# Mutating a nanobody against general stress protein 26

The target is general stress protein 26 from Staphylococcaceae, or possibly one domain of it.

Target sequence: MEQSRVIERIEEILDESKIGVLSTAKDNVPNSRYMWFYNDGLTLYAKTNDQSPKYDELEQNPKAHILLGFNDTDNNAFVEINGSVERIDDQDTIDWLWEKQDKTFFDSKENPHLKVLKVTPDEIKIMNDDEEPVEITL

Starting nanobody: EVQLVESGGGLVQPGRSLTLSCAASGFTFNMYVMGWYRQAPGKQRELVAAIEDSVTNYADSVKGRFTISRDNAKNSIYLQMNSLRPEDTALYYCAAIVSFNSGFVSYWGQGTQVTVSS

Predicted starting complex, target first:
Amino acid sequence: MEQSRVIERIEEILDESKIGVLSTAKDNVPNSRYMWFYNDGLTLYAKTNDQSPKYDELEQNPKAHILLGFNDTDNNAFVEINGSVERIDDQDTIDWLWEKQDKTFFDSKENPHLKVLKVTPDEIKIMNDDEEPVEITL
Amino acid sequence: EVQLVESGGGLVQPGRSLTLSCAASGFTFNMYVMGWYRQAPGKQRELVAAIEDSVTNYADSVKGRFTISRDNAKNSIYLQMNSLRPEDTALYYCAAIVSFNSGFVSYWGQGTQVTVSS
């Protein structure tokens, strides 16, 4: 019951903000970049290019951290996510993401280098929501 | 203070080459997709080329003629423009783009003029 309200709040934050920071690690060296995320429930999806170094790094170490919803102009709620990233290439998921993206640098949804990062969260923490941080484990 | 400083524009004859450079400061360069946009008089600003790590994307009108490159150690990007045509005449802007799949630009340069004329 209370967890369902926390999940609902997380989904509200994810619906309001799509830009996040994906942090990955290789050989104990962290790297971060902005990504545009779309959610289905608590699962996050992003388009990516399989020629990018991060694509190979995630095969070797699928653990990731995501900071999402932060806005440097306001003191608004955001989420911190610890999770695992799966690299997927099924055309149904690509088609679903293609319909949501209003700007893209890929020339078509059939581009052979267009892949999807699927993030399955293990832990999500709501930050800066005018209350103490709230965390769920999944 | 964020700065994107373009250089290398000028007046050239059709068929010739130019190299544009953009030096960046004041932000975490390697977190961004970097790119070149251009705006011809009376037209909307359009993407010319973008680069994330080693992955590139080009407008159809410049494929095979223009090459974008990136040097994270120097916080710089470059645009090699070969076989220039009069329709390449525009103000060229360096841009820091939030993500490859979004096209949302966080920072713009002031631009460098490229004029291709006989």

The target site combines strand residues (including Ile19, Val21, Ser32 to Trp36, Tyr38, Lys47 and Asn49), helix residues Pro53 and Lys54, and loops around Gln51 and from Gln101 to Asp107. Numbering is sequential along each chain, not by an antibody scheme.

Every structure and outcome here is computed, and nothing has been measured. The starting nanobody, which cannot be placed on the target with confidence, serves as the first lead.

## S99T, F100L and S102A

This variant of CDR3, the third binding loop, ranks lower than the starting design. It adds a branched side chain and removes an aromatic ring and a hydroxyl. Neither design has a reliable pose, so contacts cannot explain the difference.

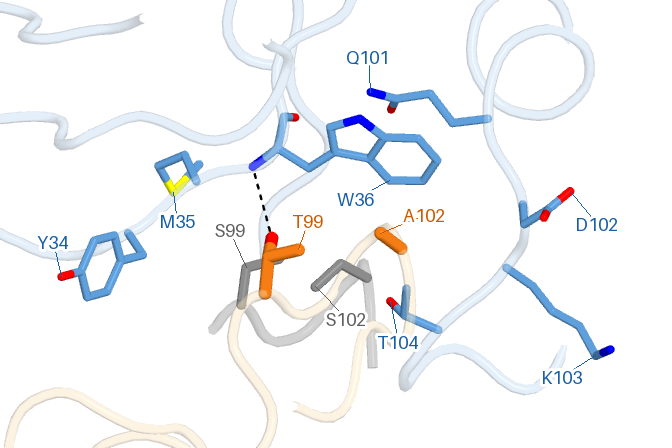
S99T and S102A near target Trp36 and Lys103, with old side chains in gray, new ones in orange and target residues in blue. Dashes in these pictures mark polar contacts in a single prediction; some don't hold up in repeat predictions, and the text doesn't count them.

## D53S and S99R

The calculation disfavors this pair. Removing an acid from CDR2 and adding arginine to CDR3 makes the binder more positive, but its placement remains uncertain.

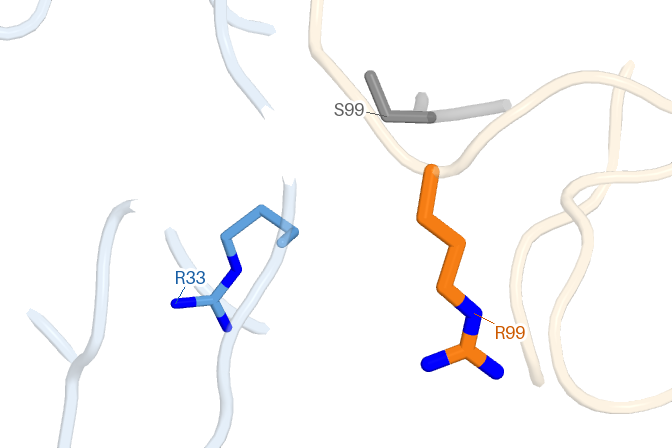
S99R near target Arg33, with the old binder laid onto the new pose.

## N101D and S102W

These CDR3 mutations outperform the start in silico, and the variant becomes the current lead. A defined pose now emerges. Binder Asp101 lies against target Lys47 and Phe106 and makes a backbone hydrogen bond to target Thr104, while binder Trp102 rests on target Trp36, Asp102 and Lys103.

An acid beside a lysine and a ring beside another ring are both plausible gains, though this variant cannot separate them.

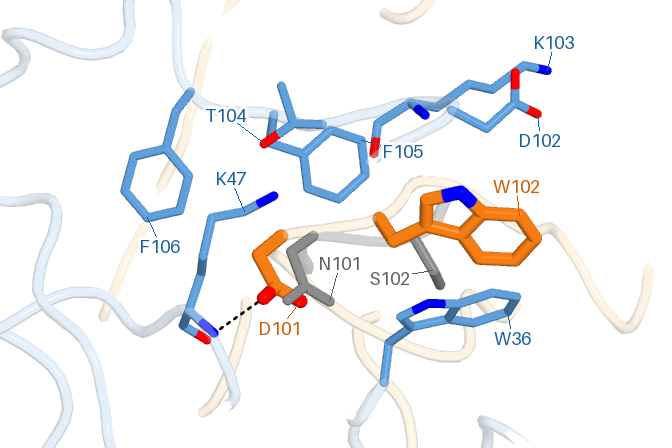
N101D and S102W with target Trp36, Lys47 and Asp102 to Phe106.

## F100W

Predicted affinity is far lower with F100W. In the current lead, binder Phe100 sits against target Phe105, whereas the variant has no dependable pose. Tryptophan is also aromatic, so its larger size or different shape may be the problem.

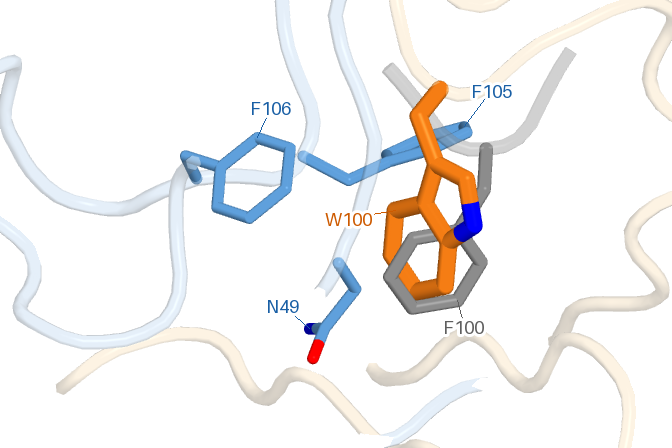
F100W near target Asn49, Phe105 and Phe106.

## V55I

This CDR2 mutation ranks far below the current lead. Binder Val55 contacts target Asn49, Gln51 and Ser52, and with one more carbon the binder's placement becomes uncertain. Isoleucine may fit poorly while the neighboring loops are arranged as they are here.

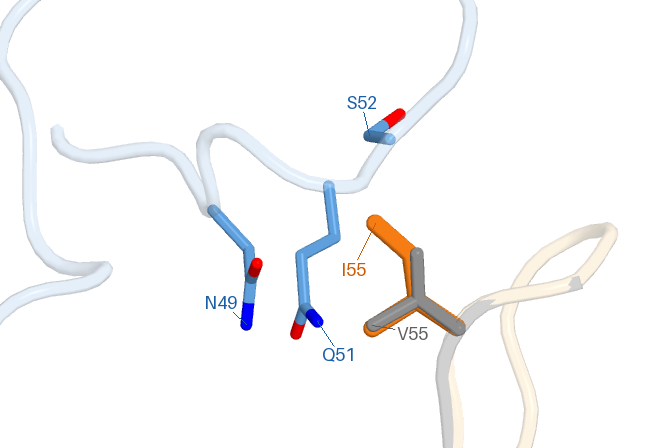
V55I laid onto the earlier pose, beside target Asn49, Gln51 and Ser52.

## Y32F, I97L and D101E

Together these mutations underperform heavily in silico, leaving no clear pose. In the current lead, binder Tyr32 meets target Tyr34, binder Ile97 meets target Phe105, and binder Asp101 lies by target Lys47. Each mutation keeps its chemical class, but a missing hydroxyl, a shifted branch or a longer acid could each upset a close fit.

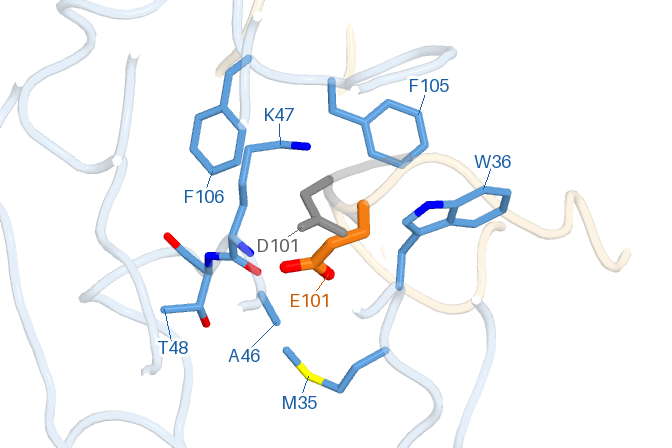
D101E near target Trp36, Lys47 and Phe106.

## D101L and G103L

The calculation strongly disfavors this pair, and the pose becomes unreliable. Binder Leu101 offers no charge to complement target Lys47. Binder Gly103 only grazes target Lys103 and Phe105, and leucine there adds bulk and restricts the backbone. Either change could be responsible.

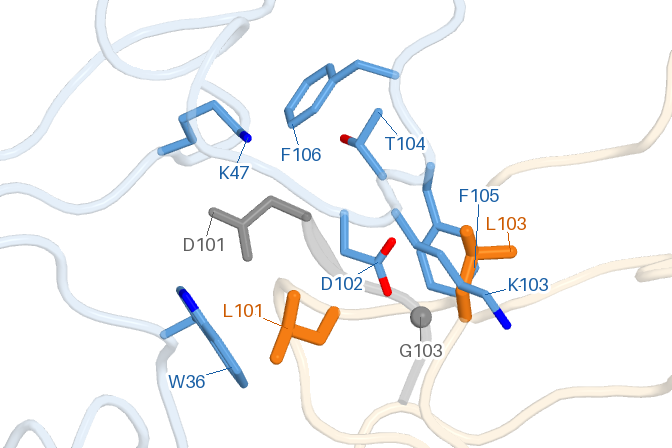
D101L and G103L laid onto the earlier pose, near target Lys47, Lys103 and Phe105.

## D101N and W102P

This variant ranks lower than the current lead and cannot be placed confidently. Asparagine keeps the shape of binder Asp101 but drops its charge, while proline replaces the aromatic ring facing target Trp36 and removes a backbone hydrogen-bond donor. Their separate effects are unknown.

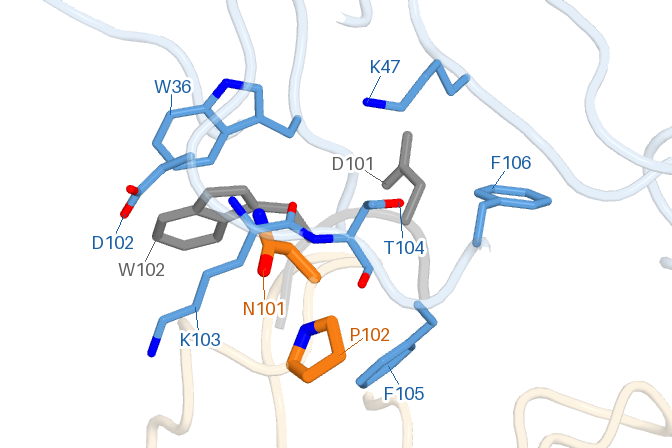
D101N and W102P laid onto the earlier pose, near target Trp36, Lys47 and Lys103.

## S54F

With S54F, predicted affinity falls sharply. Binder Ser54 in CDR2 has no consistent target contact, so no lost interaction explains why the pose becomes uncertain. A bulky ring might crowd the interface or reshape the loop.

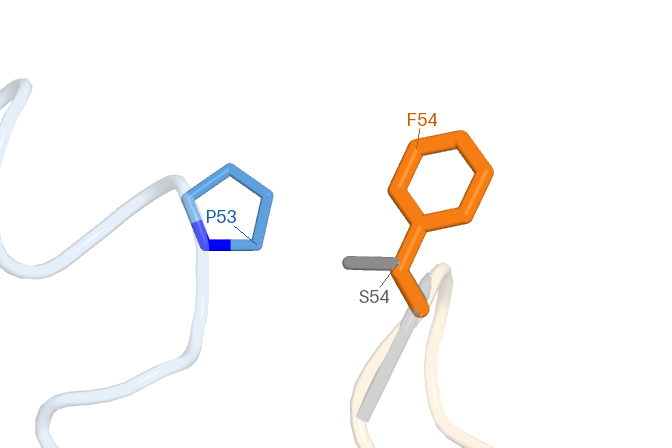
S54F laid onto the earlier pose, near target Pro53.

## V55I, W102S and G103P

This combination is favored by the calculation and becomes the current lead, retaining N101D. Binder Pro103 nestles against target Lys103, Thr104 and Phe105, a loop that glycine hardly reached. Binder Ser102, the starting residue restored, still contacts target Trp36 and forms a hydrogen bond between its backbone and that of target Lys103. Proline may hold CDR3 in a shape suited to this pairing.

CDR2 also rearranges. Binder Ile55 touches target Asn49 and His113, and binder Glu52 and Asp53 gain hydrogen bonds to target Asn49. Binder Asp53 shifts from target Pro53 to Ser52, binder Glu52 loses its salt bridge to target Lys54, and binder Met31 leaves target Val21.

V55I alone ranks far lower, so its effect may depend on context, or the other mutations may outweigh its cost.

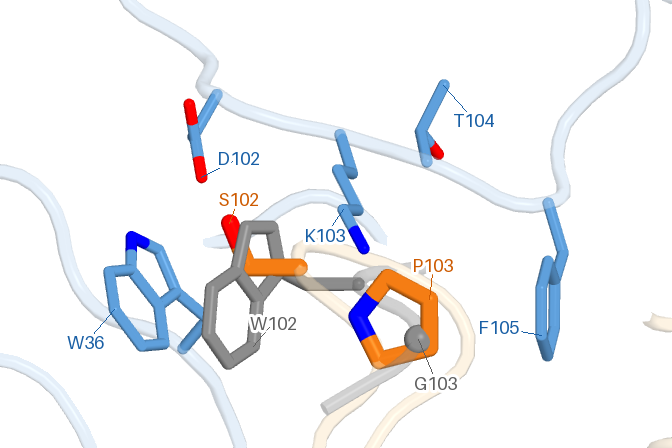
W102S and G103P with target Trp36 and Asp102 to Phe105.

## M31R and P103G

The pair ranks far lower than the current lead and has no trustworthy pose. Binder Met31 in CDR1 lies along target Ser32, Arg33 and Tyr34, where arginine could bring like charges together. Glycine also gives up the rigid ring that binder Pro103 presents to the target loop. Both changes may contribute.

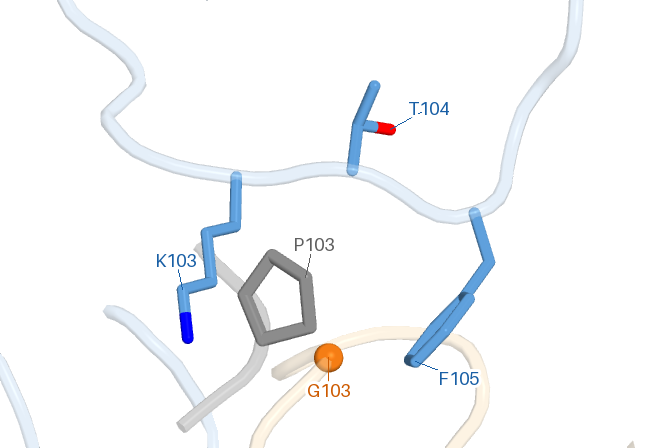
P103G beside target Lys103, Thr104 and Phe105.

## Y32F and A50S

Predicted affinity is much lower for this variant, whose placement is unresolved. Binder Tyr32, next to target Tyr34, loses a hydroxyl, while binder Ala50, next to target Phe105, gains one. Burying a polar group against a nonpolar ring may be costly, but Y32F cannot be ruled out.

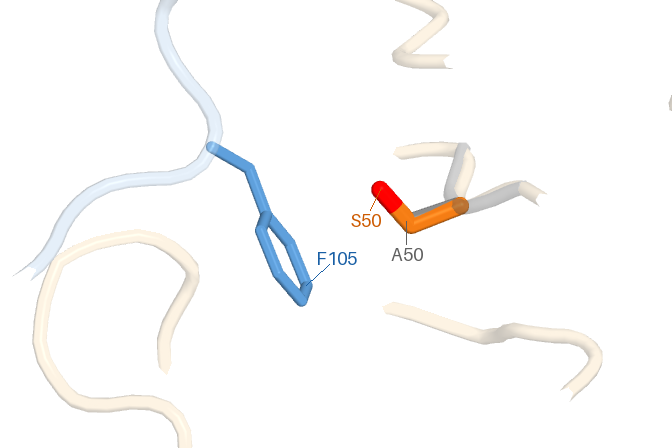
A50S laid onto the earlier pose, beside target Phe105.

## F104K

F104K ranks higher and is carried forward in the current lead. Binder Phe104 has no stable target contact, and lysine only brushes target Trp36. Elsewhere, binder Met31 regains target Val21, binder Asp53 gains a hydrogen bond to target Ser52, and binder Glu52 loses its bond to target Asn49.

The benefit may be indirect: a lysine that is comfortable in water could let CDR3 settle better than an unused hydrophobic ring does.

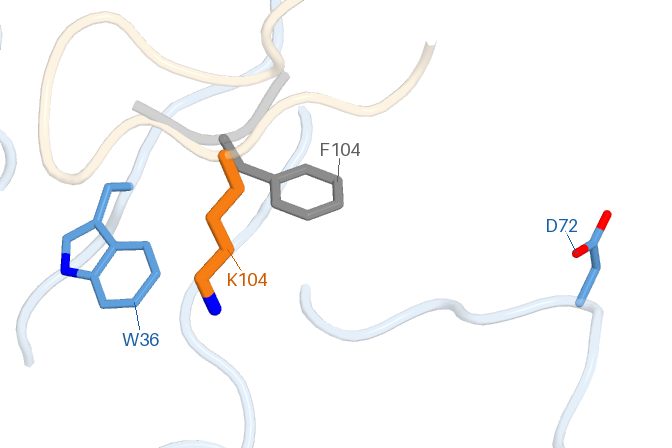
F104K with target Trp36 and Asp72.

## I97L, F100W and P103G

This variant underperforms by a wide margin in silico, although it keeps a defined pose. Binder Leu97 still meets target Phe105. Binder Trp100 retains the contacts with target Phe105 and Phe106 and adds a backbone hydrogen bond to target Thr104. Binder Gly103 trades proline's packing for a backbone hydrogen bond with target Lys103.

Binder Tyr37 and Ser99 gain contacts, but binder Asp53, Ile55 and Asn57 lose interactions with target Ser52, Asn49 and Phe105, respectively. Binder Asp60 also approaches target Asp107. A loosened CDR2 and repulsion between these acids may outweigh the gains.

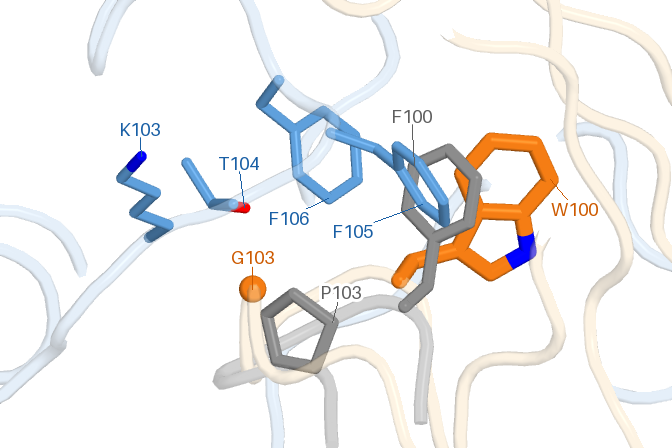
F100W and P103G with target Lys103 to Phe106.

## F100M

The calculation strongly disfavors F100M. Binder Met100 keeps the backbone hydrogen bond and packing with target Phe105 but loses target Phe106, and a restored salt bridge from binder Glu52 to target Lys54 does not compensate. Taken with F100W, this suggests that the site suits phenylalanine's compact ring better than a flexible chain or a larger ring.

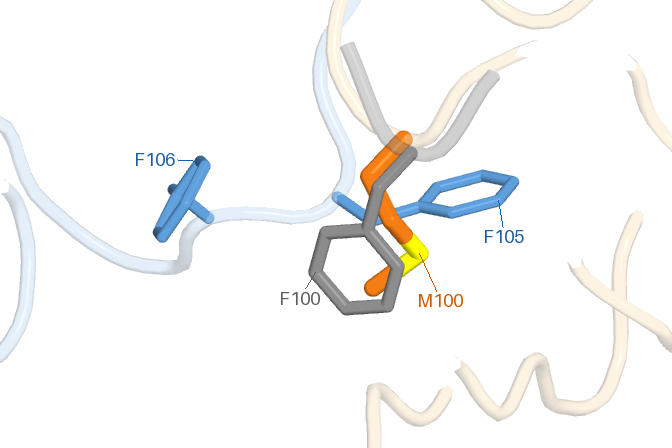
F100M beside target Phe105 and Phe106.

## V98T

V98T ranks about level with the current lead and is not adopted. Binder Val98 rests on target Ile19 and Tyr34, which the similarly shaped but more polar threonine only skims. New contacts from binder Glu52 to target Asn49 and from binder Ser99 to target Met35 may offset the loss.

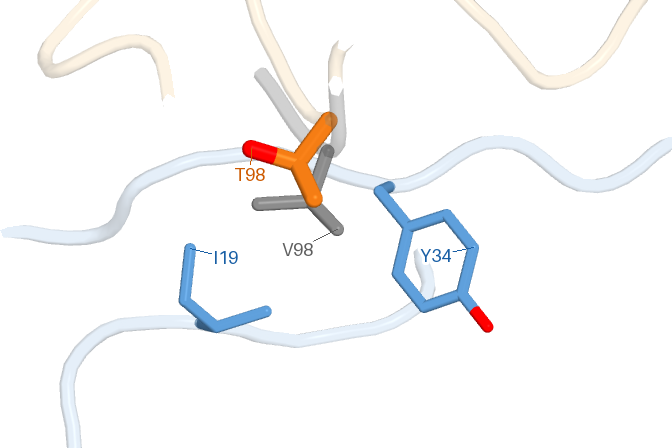
V98T beside target Ile19 and Tyr34.

## The resulting design: V55I, N101D, G103P and F104K

The best design is the variant that introduced F104K. It ranks far above the start, with a moderately confident predicted interface.

Final sequence: EVQLVESGGGLVQPGRSLTLSCAASGFTFNMYVMGWYRQAPGKQRELVAAIEDSITNYADSVKGRFTISRDNAKNSIYLQMNSLRPEDTALYYCAAIVSFDSPKVSYWGQGTQVTVSS

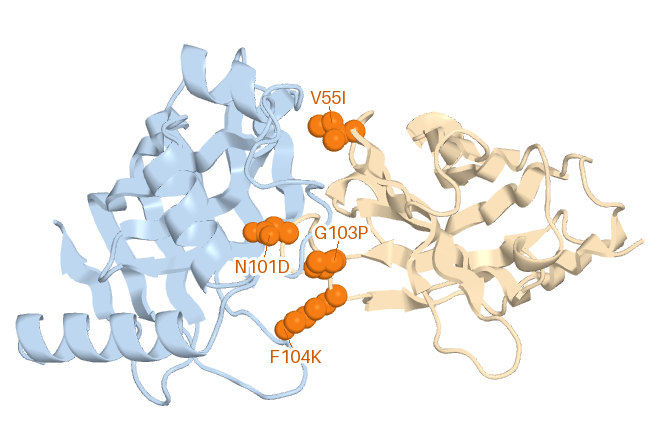
The final complex, with the target in pale blue, the binder in pale orange and side chains that differ from the start as orange spheres.

## What the predictions favor

The modelled interface centers on target Phe105, surrounded by binder Val33, Leu47, Ala50, Asn57, Ile97, Phe100 and Pro103. The predictions favor keeping this lining mostly nonpolar, with phenylalanine at binder position 100 also reaching target Phe106.

In CDR3, they favor the short acid Asp101, which in the final model forms a salt bridge with target Lys47 and hydrogen bonds to target Tyr38 and Thr104. Binder Ser102 and the rigid Pro103 lie along the target loop, followed by a charged Lys104. Among these, only Lys104 is supported by an isolated mutation.

At the flanks, the best model keeps binder Met31, Tyr32 and Val98 against target Tyr34, with threonine tolerated at 98. Binder Asp53 hydrogen-bonds to target Ser52, and binder Ile55 rests on target Asn49 and Gln51.

The predictions argue against tryptophan or methionine at binder position 100, phenylalanine at 54, and Ile55 without its accompanying CDR3 mutations. Replacing binder Met31, Tyr32, Ala50, Ile97, Asp101 or Pro103 also looks risky, although that evidence comes only from combined mutations.